Interviewer: Which surface of dTDP-4-dehydrorhamnose 3,5-epimerase does this minibinder cover?

The target is: MSPGKEYMIKDVKVVPLAAHVDDRGYLIEILRRTDEHFTQFGQVYLVGDVTRGTIRAFHKHQELWDWFFISHGSAKFALRDDRPESPTYGEMQTIVTGQRNPALIVVPPGVYHGWMALEDDTQMISTASHVYNREKPDEVRVPPASFGYVWEVKGR

The starting binder is: MDESDTEFFQRIFNEYFGNNPNLTFSAYKDSDGSTIYIVSAKDDDDEDAFDAILLFAFRRILR

Folding the sequences together gives this model.
């Protein structure tokens, strides 16, 4: 289990979350406007109908902050610091999170990010600091195999 | 016949946020077969925005 372990990339945060369970289900507070890592709100989206092994990677933003939360199932995230002035420039970080170790992944601008679903019906909630502008998108995309990264599942 | 996830999220959005002109809901199928459900704010009013986050948590709490 690895939720809330060491931050390797500067400004990336993995925030452990607590589920509160009762006879109606469970509740998780995932993001509050008073959280220190919160900047501003533009939009929130949920990625659903995801099959095990689906990869969505790699994306980088110039201004946009991302808050990622796996609300169902589990996923492996991979991050790469692409900020030339960062003390962690070029570092890769991986995070496995899901229902059994819920966490909020905070990704600053300039850090490439992607994720792979580890279970069928994995759902990811992404909160973003800015609305996506389809005419002038704040997004740089590179292939999932970039940086020599190999998307693999160990022992599953 | 059961309610689809798109119909469920649209219904919950309309029930809780349908009178809020700052918020919009949309859904589309992405090229990898995933479905993307989006709530966007026209203005960056934090209170309305955080209500939208709760919408997406509802599926697992309420169903």
């Amino acid at each position: 289990m690895s939720p809330g372990k060491e931050y390797m990339i500067k400004d990336v945060k993995v925030v452990p979350l607590a589920a509160h369970v009762d006879d109606r289900g469970y509740l998780i507070e995932i993001l509050r406007r008073t959280d220190e890592h919160f900047t501003q709100f533009g939009q929130v989206y949920l990625v659903g109908d995801v099959t095990r092994g689906t990869i969505r990677a790699f994306h980088k933003h110039q201004e946009l902050w991302d808050w990622f939360f796996i609300s169902h199932g589990s996923a492996k995230f991979a991050l790469r610091d692409d900020r030339p002035e960062s003390p962690t420039y070029g570092e890769m970080q991986t995070i496995v999170t899901g229902q059994r170790n819920p966490a909020l992944i905070v990704v600053p601008p300039g850090v490439y990010h992607g994720w792979m679903a580890l279970e069928d019906d994995t759902q990811m909630i992404s909160t973003a600091s800015h609305v996506y502008n389809r005419e002038k998108p704040d997004e740089v995309r590179v292939p999932p195999a970039s940086f020599g990264y190999v998307w693999e599942v160990k022992g599953r | 016949m059961d309610e689809s996830d798109t119909e469920f999220f649209q219904r919950i959005f309309n029930e809780y946020f349908g009178n809020n002109p700052n918020l919009t809901f949309s859904a589309y199928k992405d090229s990898d077969g995933s479905t993307i459900y989006i709530v966007s704010a026209k203005d960056d009013d934090d209170e309305d925005a955080f209500d939208a986050i709760l919408l997406f948590a509802f599926r697992r709490i309420l169903r």

Designer: An exposed strand edge and the neighbouring sheet face. The binder's second strand pairs with the target's Gly42 to Gly48, and its second helix lies across the sheet. All structures and binding changes here are computed, not measured.

Interviewer: Where does the candidate with V39I and R60E stand against the starting design?

Designer: Ahead in predicted binding, so it becomes the running best. Ile39 keeps valine's backbone hydrogen bond to the target's Val44, while helix position 60 stops touching the target's His72. Elsewhere, the binder's Arg59 gains a salt bridge to the target's Asp49. Neither mutation can be credited alone.

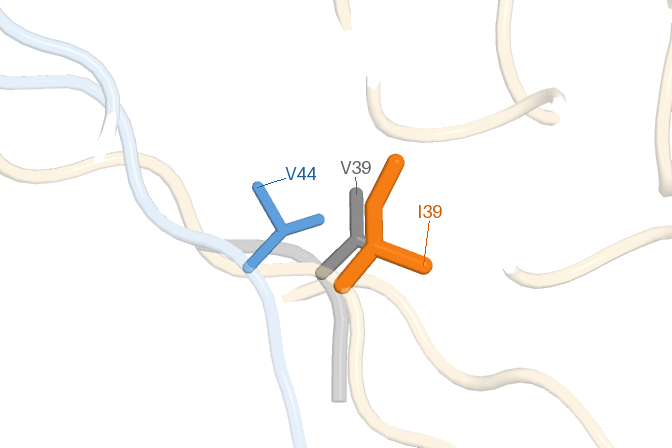
V39I beside the target's Val44, with the old side chain gray, the new orange and target residues blue. Dashes in these pictures mark polar contacts in a single prediction; the discussion ignores those that don't recur across predictions.

Interviewer: Claim: A57K improves binding. Agree or disagree?

Designer: Disagree; it is predicted to bind far worse. Ala57, on the helix, grazes the target's Ile30, Phe69, Ser71 and Ile125, whereas lysine finds no steady contact. A long, charged chain probably suits this mostly hydrophobic spot poorly.

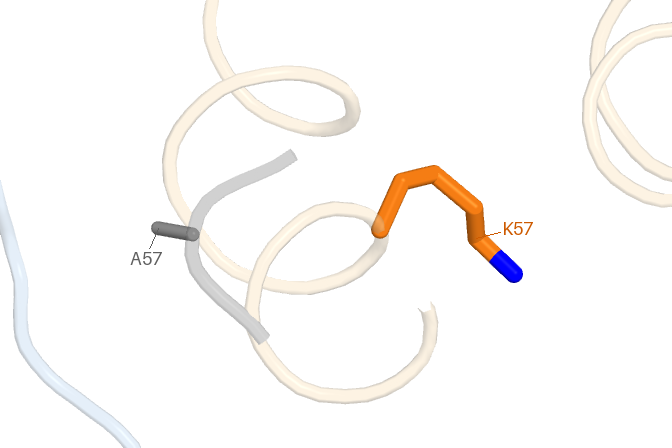
A57K, with the old binder laid onto the new pose and no target residue close enough to draw.

Interviewer: With D46E and F50Q, would the binder hold on more firmly?

Designer: No, much less firmly, the model says. Glu46 gains a loop salt bridge to the target's Arg33. But the helix's Phe50 packs against the target's Leu31, Arg32, Arg33 and Phe38, and glutamine only brushes the first three. Losing the ring plausibly outweighs the bridge.

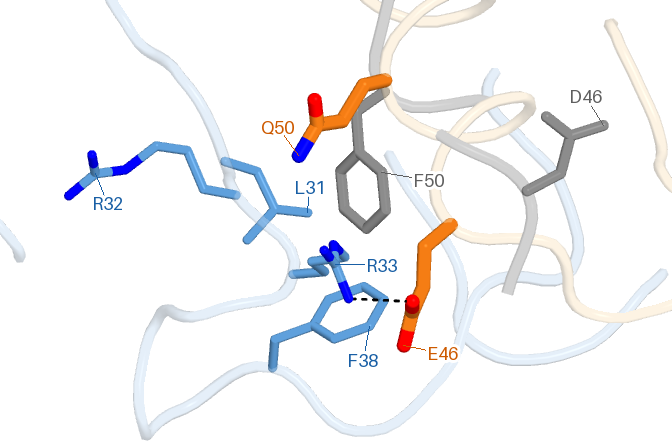
F50Q and D46E with the target's Leu31, Arg32, Arg33 and Phe38.

Interviewer: Are F50K and F56M predicted to strengthen or weaken binding?

Designer: To weaken it greatly, and the pose shifts. Lys50 only skims the target's Arg33. Phe56, further along the helix, rests on the target's Val44, Tyr45, Leu46 and Ile125; methionine keeps none of that steadily. Both aromatic contacts go together, so their costs are inseparable.

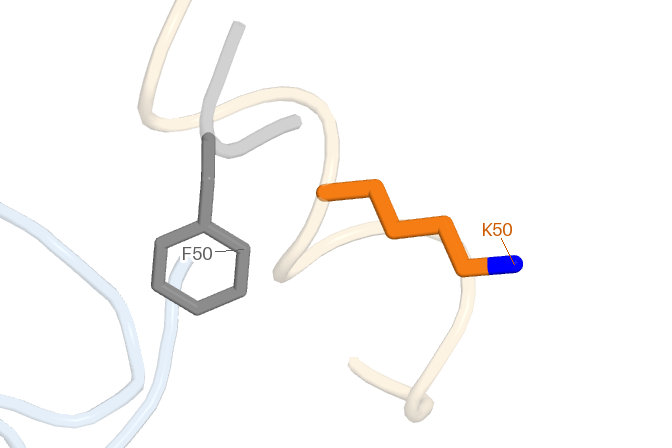
F50K, with the old binder laid onto the new pose and no target residue near enough to draw.

Interviewer: Where do I39L, D46E and F56L put the binder?

Designer: Far behind the running best in the prediction, with no reliable pose. Leucine is less suited to strands than isoleucine and smaller than phenylalanine, so both pairing and packing might suffer.

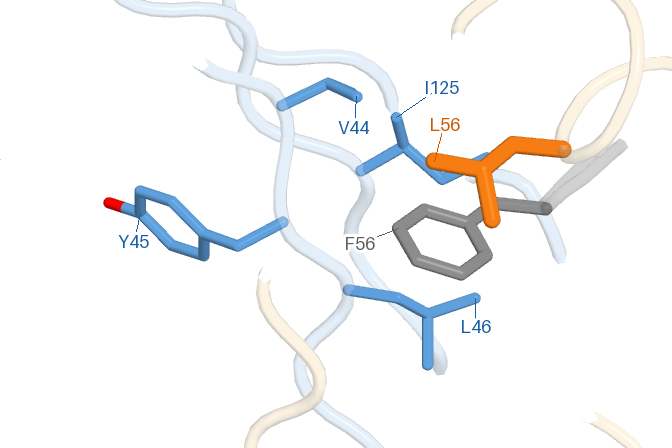
F56L with the target's Val44, Tyr45, Leu46 and Ile125.

Interviewer: Suppose I claim D32E, A41D and I53V make a better binder.

Designer: The model disagrees: far worse, and its placement is uncertain. In the running best, Asp32 bridges to the target's Arg56, Ala41 lies against the target's Phe41, and Ile53 packs among the target's Ile30, Leu31, Phe41, Val44 and Thr127. Burying a charge or shrinking that helix contact could each hurt.

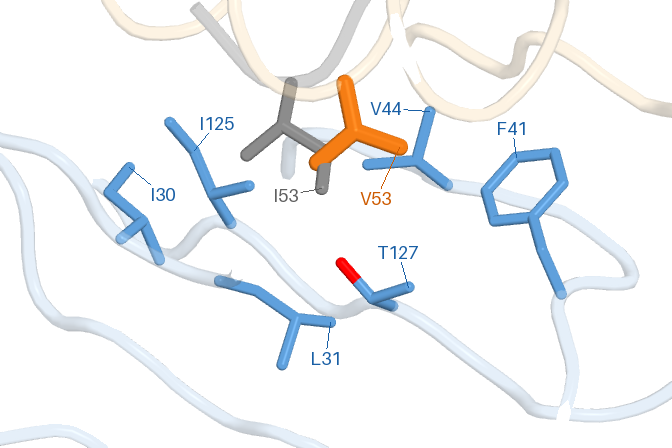
I53V with the target's Ile30, Leu31, Phe41, Val44, Ile125 and Thr127.

Interviewer: Would D44R, F50Y and A52Y tighten the grip?

Designer: No, the predicted grip is far looser, with no dependable pose. Asp44 hydrogen-bonds through backbone with the target's Arg33, which arginine might repel. The tyrosines add a hydroxyl at the packed position 50 and bulk near the target's Val44, either of which could crowd the helix.

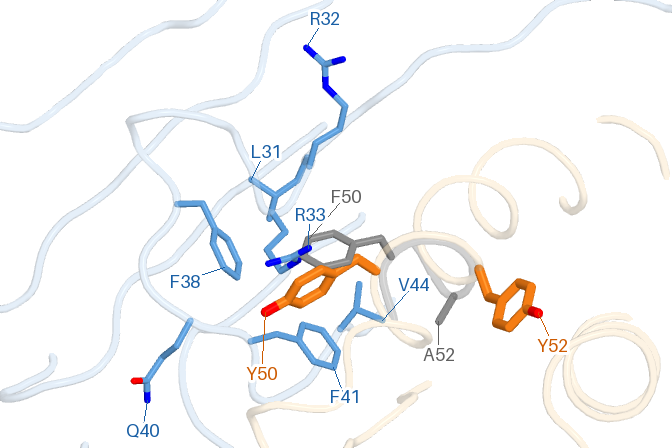
F50Y and A52Y with target residues including Leu31, Phe38, Phe41 and Val44.

Interviewer: Do D45V, F50K and R59F strengthen or weaken binding?

Designer: They are predicted to weaken it. None of the new side chains holds a steady contact. The binder loses Asp45's backbone hydrogen bond with the target's Arg33, Phe50's packing, and Arg59's links to the target's Asp49 and Gln123.

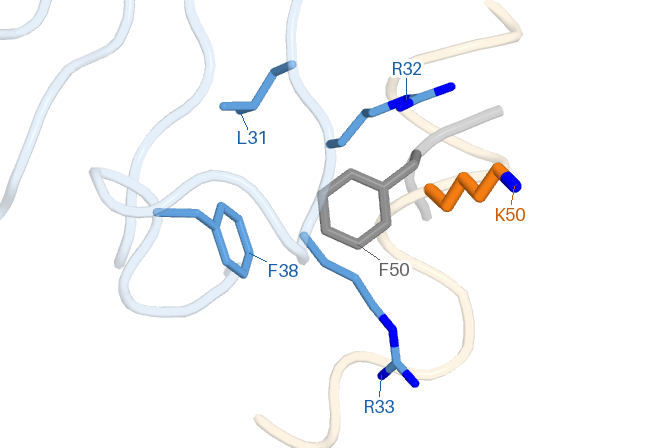
F50K with the target's Leu31, Arg32, Arg33 and Phe38.

Interviewer: How does I39R compare with the running best?

Designer: It falls far behind in predicted binding and cannot be placed with confidence. Ile39 pairs with the target's Val44 through backbone, yet its side chain evidently matters. Arginine may bring charge into a sheltered spot and unsettle the strand.

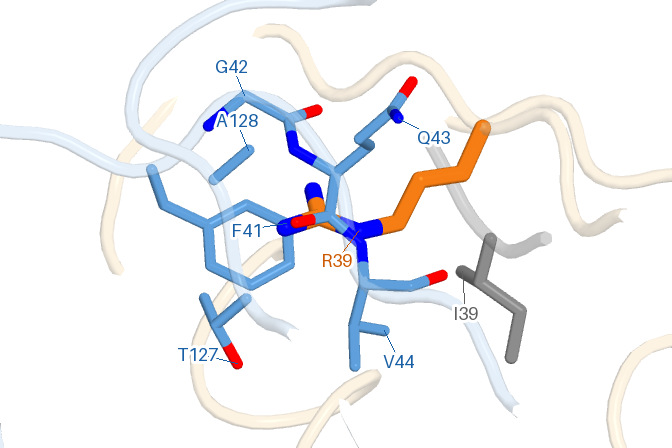
I39R laid onto the earlier design's pose, with the target's Phe41 to Val44, Thr127 and Ala128.

Interviewer: Agree or disagree: D45N binds better?

Designer: Disagree; the prediction is about equal, so the running best stays. This loop residue loses its hydrogen bond with the target's Arg33, while the binder's strand gains bonds to the target's Gln43, Gly48 and Asp49. Those may compensate.

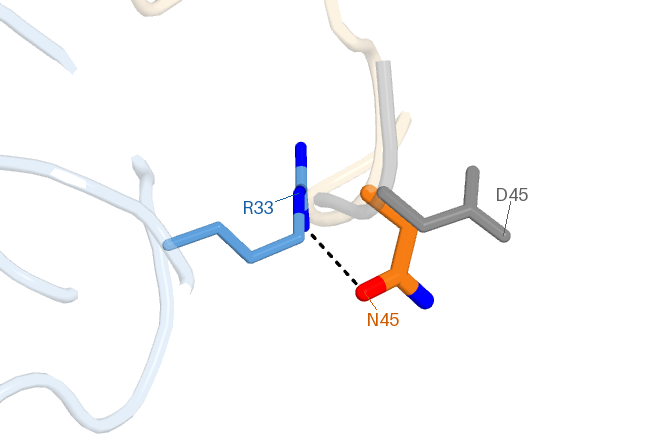
D45N beside the target's Arg33.

Interviewer: Would the hold be firmer with I38M, A49Y and I61L?

Designer: No, it is modelled as far weaker, without a trustworthy pose. Ile38 packs on the target's Gln43 and Tyr45, Ala49 on the target's Phe41, and Ile61 only grazes the target's Tyr26. Tyrosine may not fit alanine's space, though the cause is unresolved.

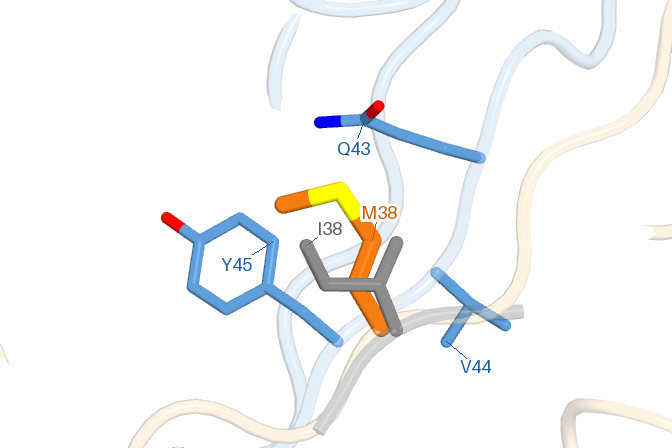
I38M with the target's Gln43, Val44 and Tyr45.

Interviewer: Which way do I36P, S40T and F50V move binding?

Designer: Sharply down in the prediction, and the pose is doubtful. Ile36 sits on the target's Tyr45 and Val47, and proline tends to disrupt strands. Valine probably cannot fill Phe50's space. The effect of S40T is hidden among these.

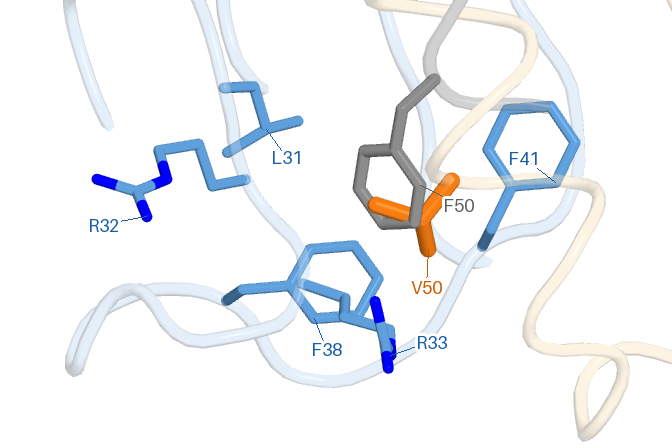
F50V with the target's Leu31, Arg32, Arg33, Phe38 and Phe41.

Interviewer: Where does the candidate with Y28A, D44I and A57V stand?

Designer: Far behind, by prediction, with no convincing placement. It removes a ring near the target's Arg134, replaces the aspartate beside the target's Arg33 and Gln40, and enlarges Ala57. Any of these could contribute.

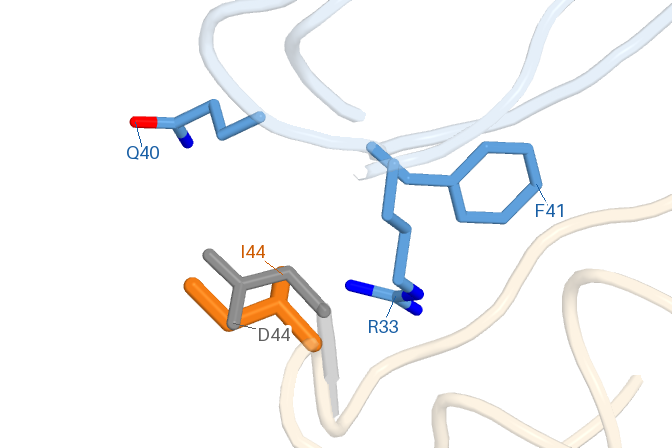
D44I with the target's Arg33, Gln40 and Phe41.

Interviewer: Claim: R59F alone beats the running best.

Designer: Agree, it is predicted to bind better and is carried forward. Arginine's salt bridge to the target's Asp49 and hydrogen bond to Gln123 give way to ring packing on Gln123. The binder's Thr35 also regains hydrogen bonds to the target's Gly48 and Asp49, perhaps because arginine no longer competes there. Its earlier companions, D45V and F50K, apparently masked the benefit.

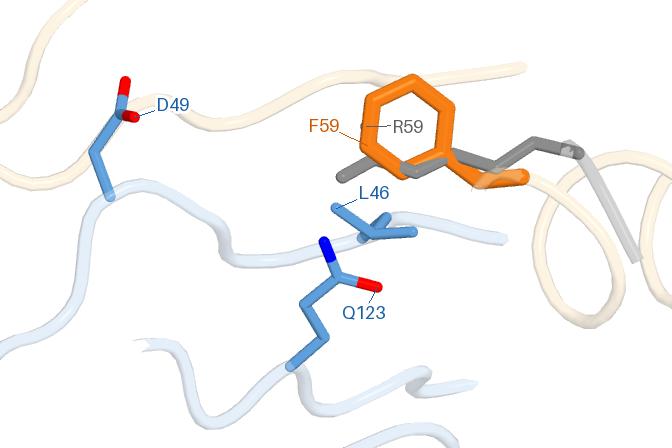
R59F with the target's Leu46, Asp49 and Gln123.

Interviewer: Would Y28R make the binder hold more firmly?

Designer: No, less firmly, as modelled. In this running best, Tyr28 on the first strand packs against and hydrogen-bonds to the target's Arg134. Arginine replaces that with neighbouring positive charges, which likely repel.

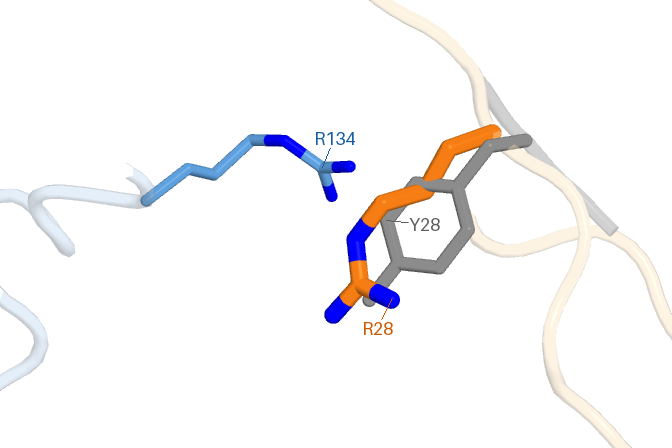
Y28R beside the target's Arg134.

Interviewer: Are T35S, S40T and E60K expected to strengthen or weaken binding?

Designer: To strengthen it, making this the running best. Ser35 keeps the bonds to the target's Gly48 and Asp49 and adds packing on Asp49. Thr40, like serine, touches the target's Val131. Glu60 by now rests on the target's His72; lysine keeps that, reaches Gln123 and forms a salt bridge with Asp121. That charge match is attractive, but no candidate isolates it.

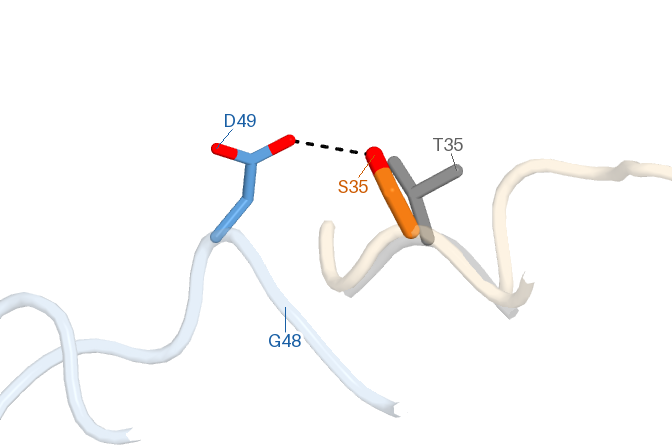
T35S with the target's Gly48 and Asp49.

Interviewer: And where does K60R stand?

Designer: Level in predicted binding, so lysine stays. Arginine still packs on the target's His72, and trades the salt bridge for hydrogen bonds to Gln123 and the backbone of Asp121. Either long, basic side chain seems acceptable.

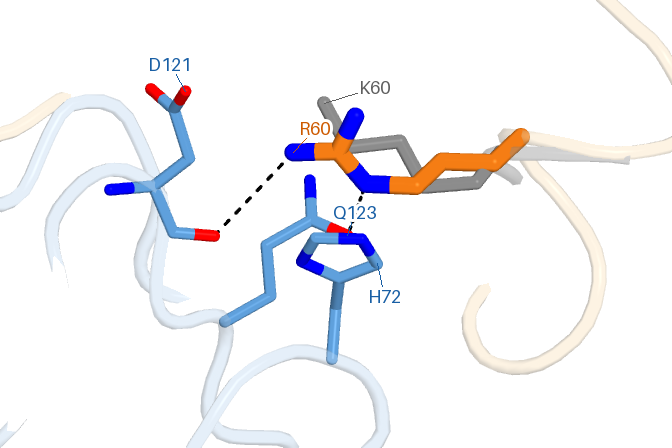
K60R with the target's His72, Asp121 and Gln123.

Interviewer: Claim: D45F with F56L is an improvement.

Designer: Disagree; predicted binding is worse. Phe45 packs on the target's Arg33 in place of a hydrogen bond. Leu56 retains the target's Val44, Tyr45 and Leu46 but loses Ile125, and the binder's Phe59 leaves the target's Gln123. Reduced helix packing may be responsible, though both mutations are suspects.

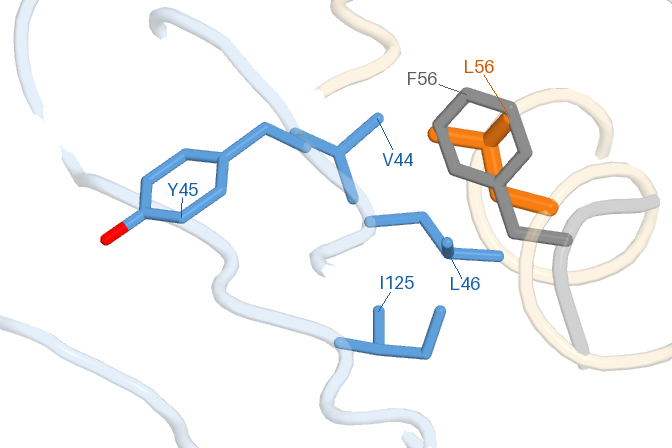
F56L against the target's Val44, Tyr45, Leu46 and Ile125.

Interviewer: Which design is best overall?

Designer: The one carrying T35S, V39I, S40T, R59F and R60K relative to the start. Its predicted binding is far better, with a confidently modelled interface.

Its sequence is: MDESDTEFFQRIFNEYFGNNPNLTFSAYKDSDGSSIYIITAKDDDDEDAFDAILLFAFFKILR

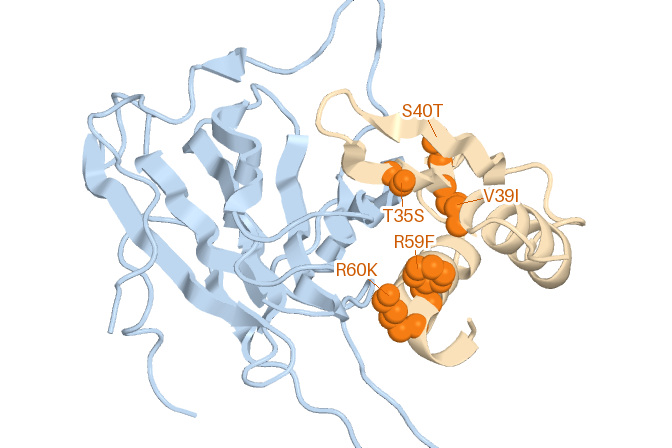
The final complex, target pale blue and binder pale orange, with side chains that differ from the start as orange spheres.

Interviewer: What does this target want from a binder?

Designer: The predictions favor a strand, binder positions 35 to 41, paired with the target's exposed edge, with branched hydrophobic residues at 36, 38 and 39. On the binder's helix they favor Phe50 against the target's Leu31 to Arg33 and Phe38, Ile53 in the middle, Phe56 over the target's Val44 to Leu46 and Ile125, and Phe59 by the target's Leu46 and Gln123. Binder positions 41, 49 and 57 seem best kept small.

At the rim, the favored design sets acidic residues near the target's Arg33 and Arg56, and lysine or arginine near its Asp121. Avoid charge at binder positions 39 and 57, and arginine facing the target's Arg134. Replacing Phe50 or Phe56, or putting proline in the pairing strand, also looks risky, although that evidence comes only from combined mutations.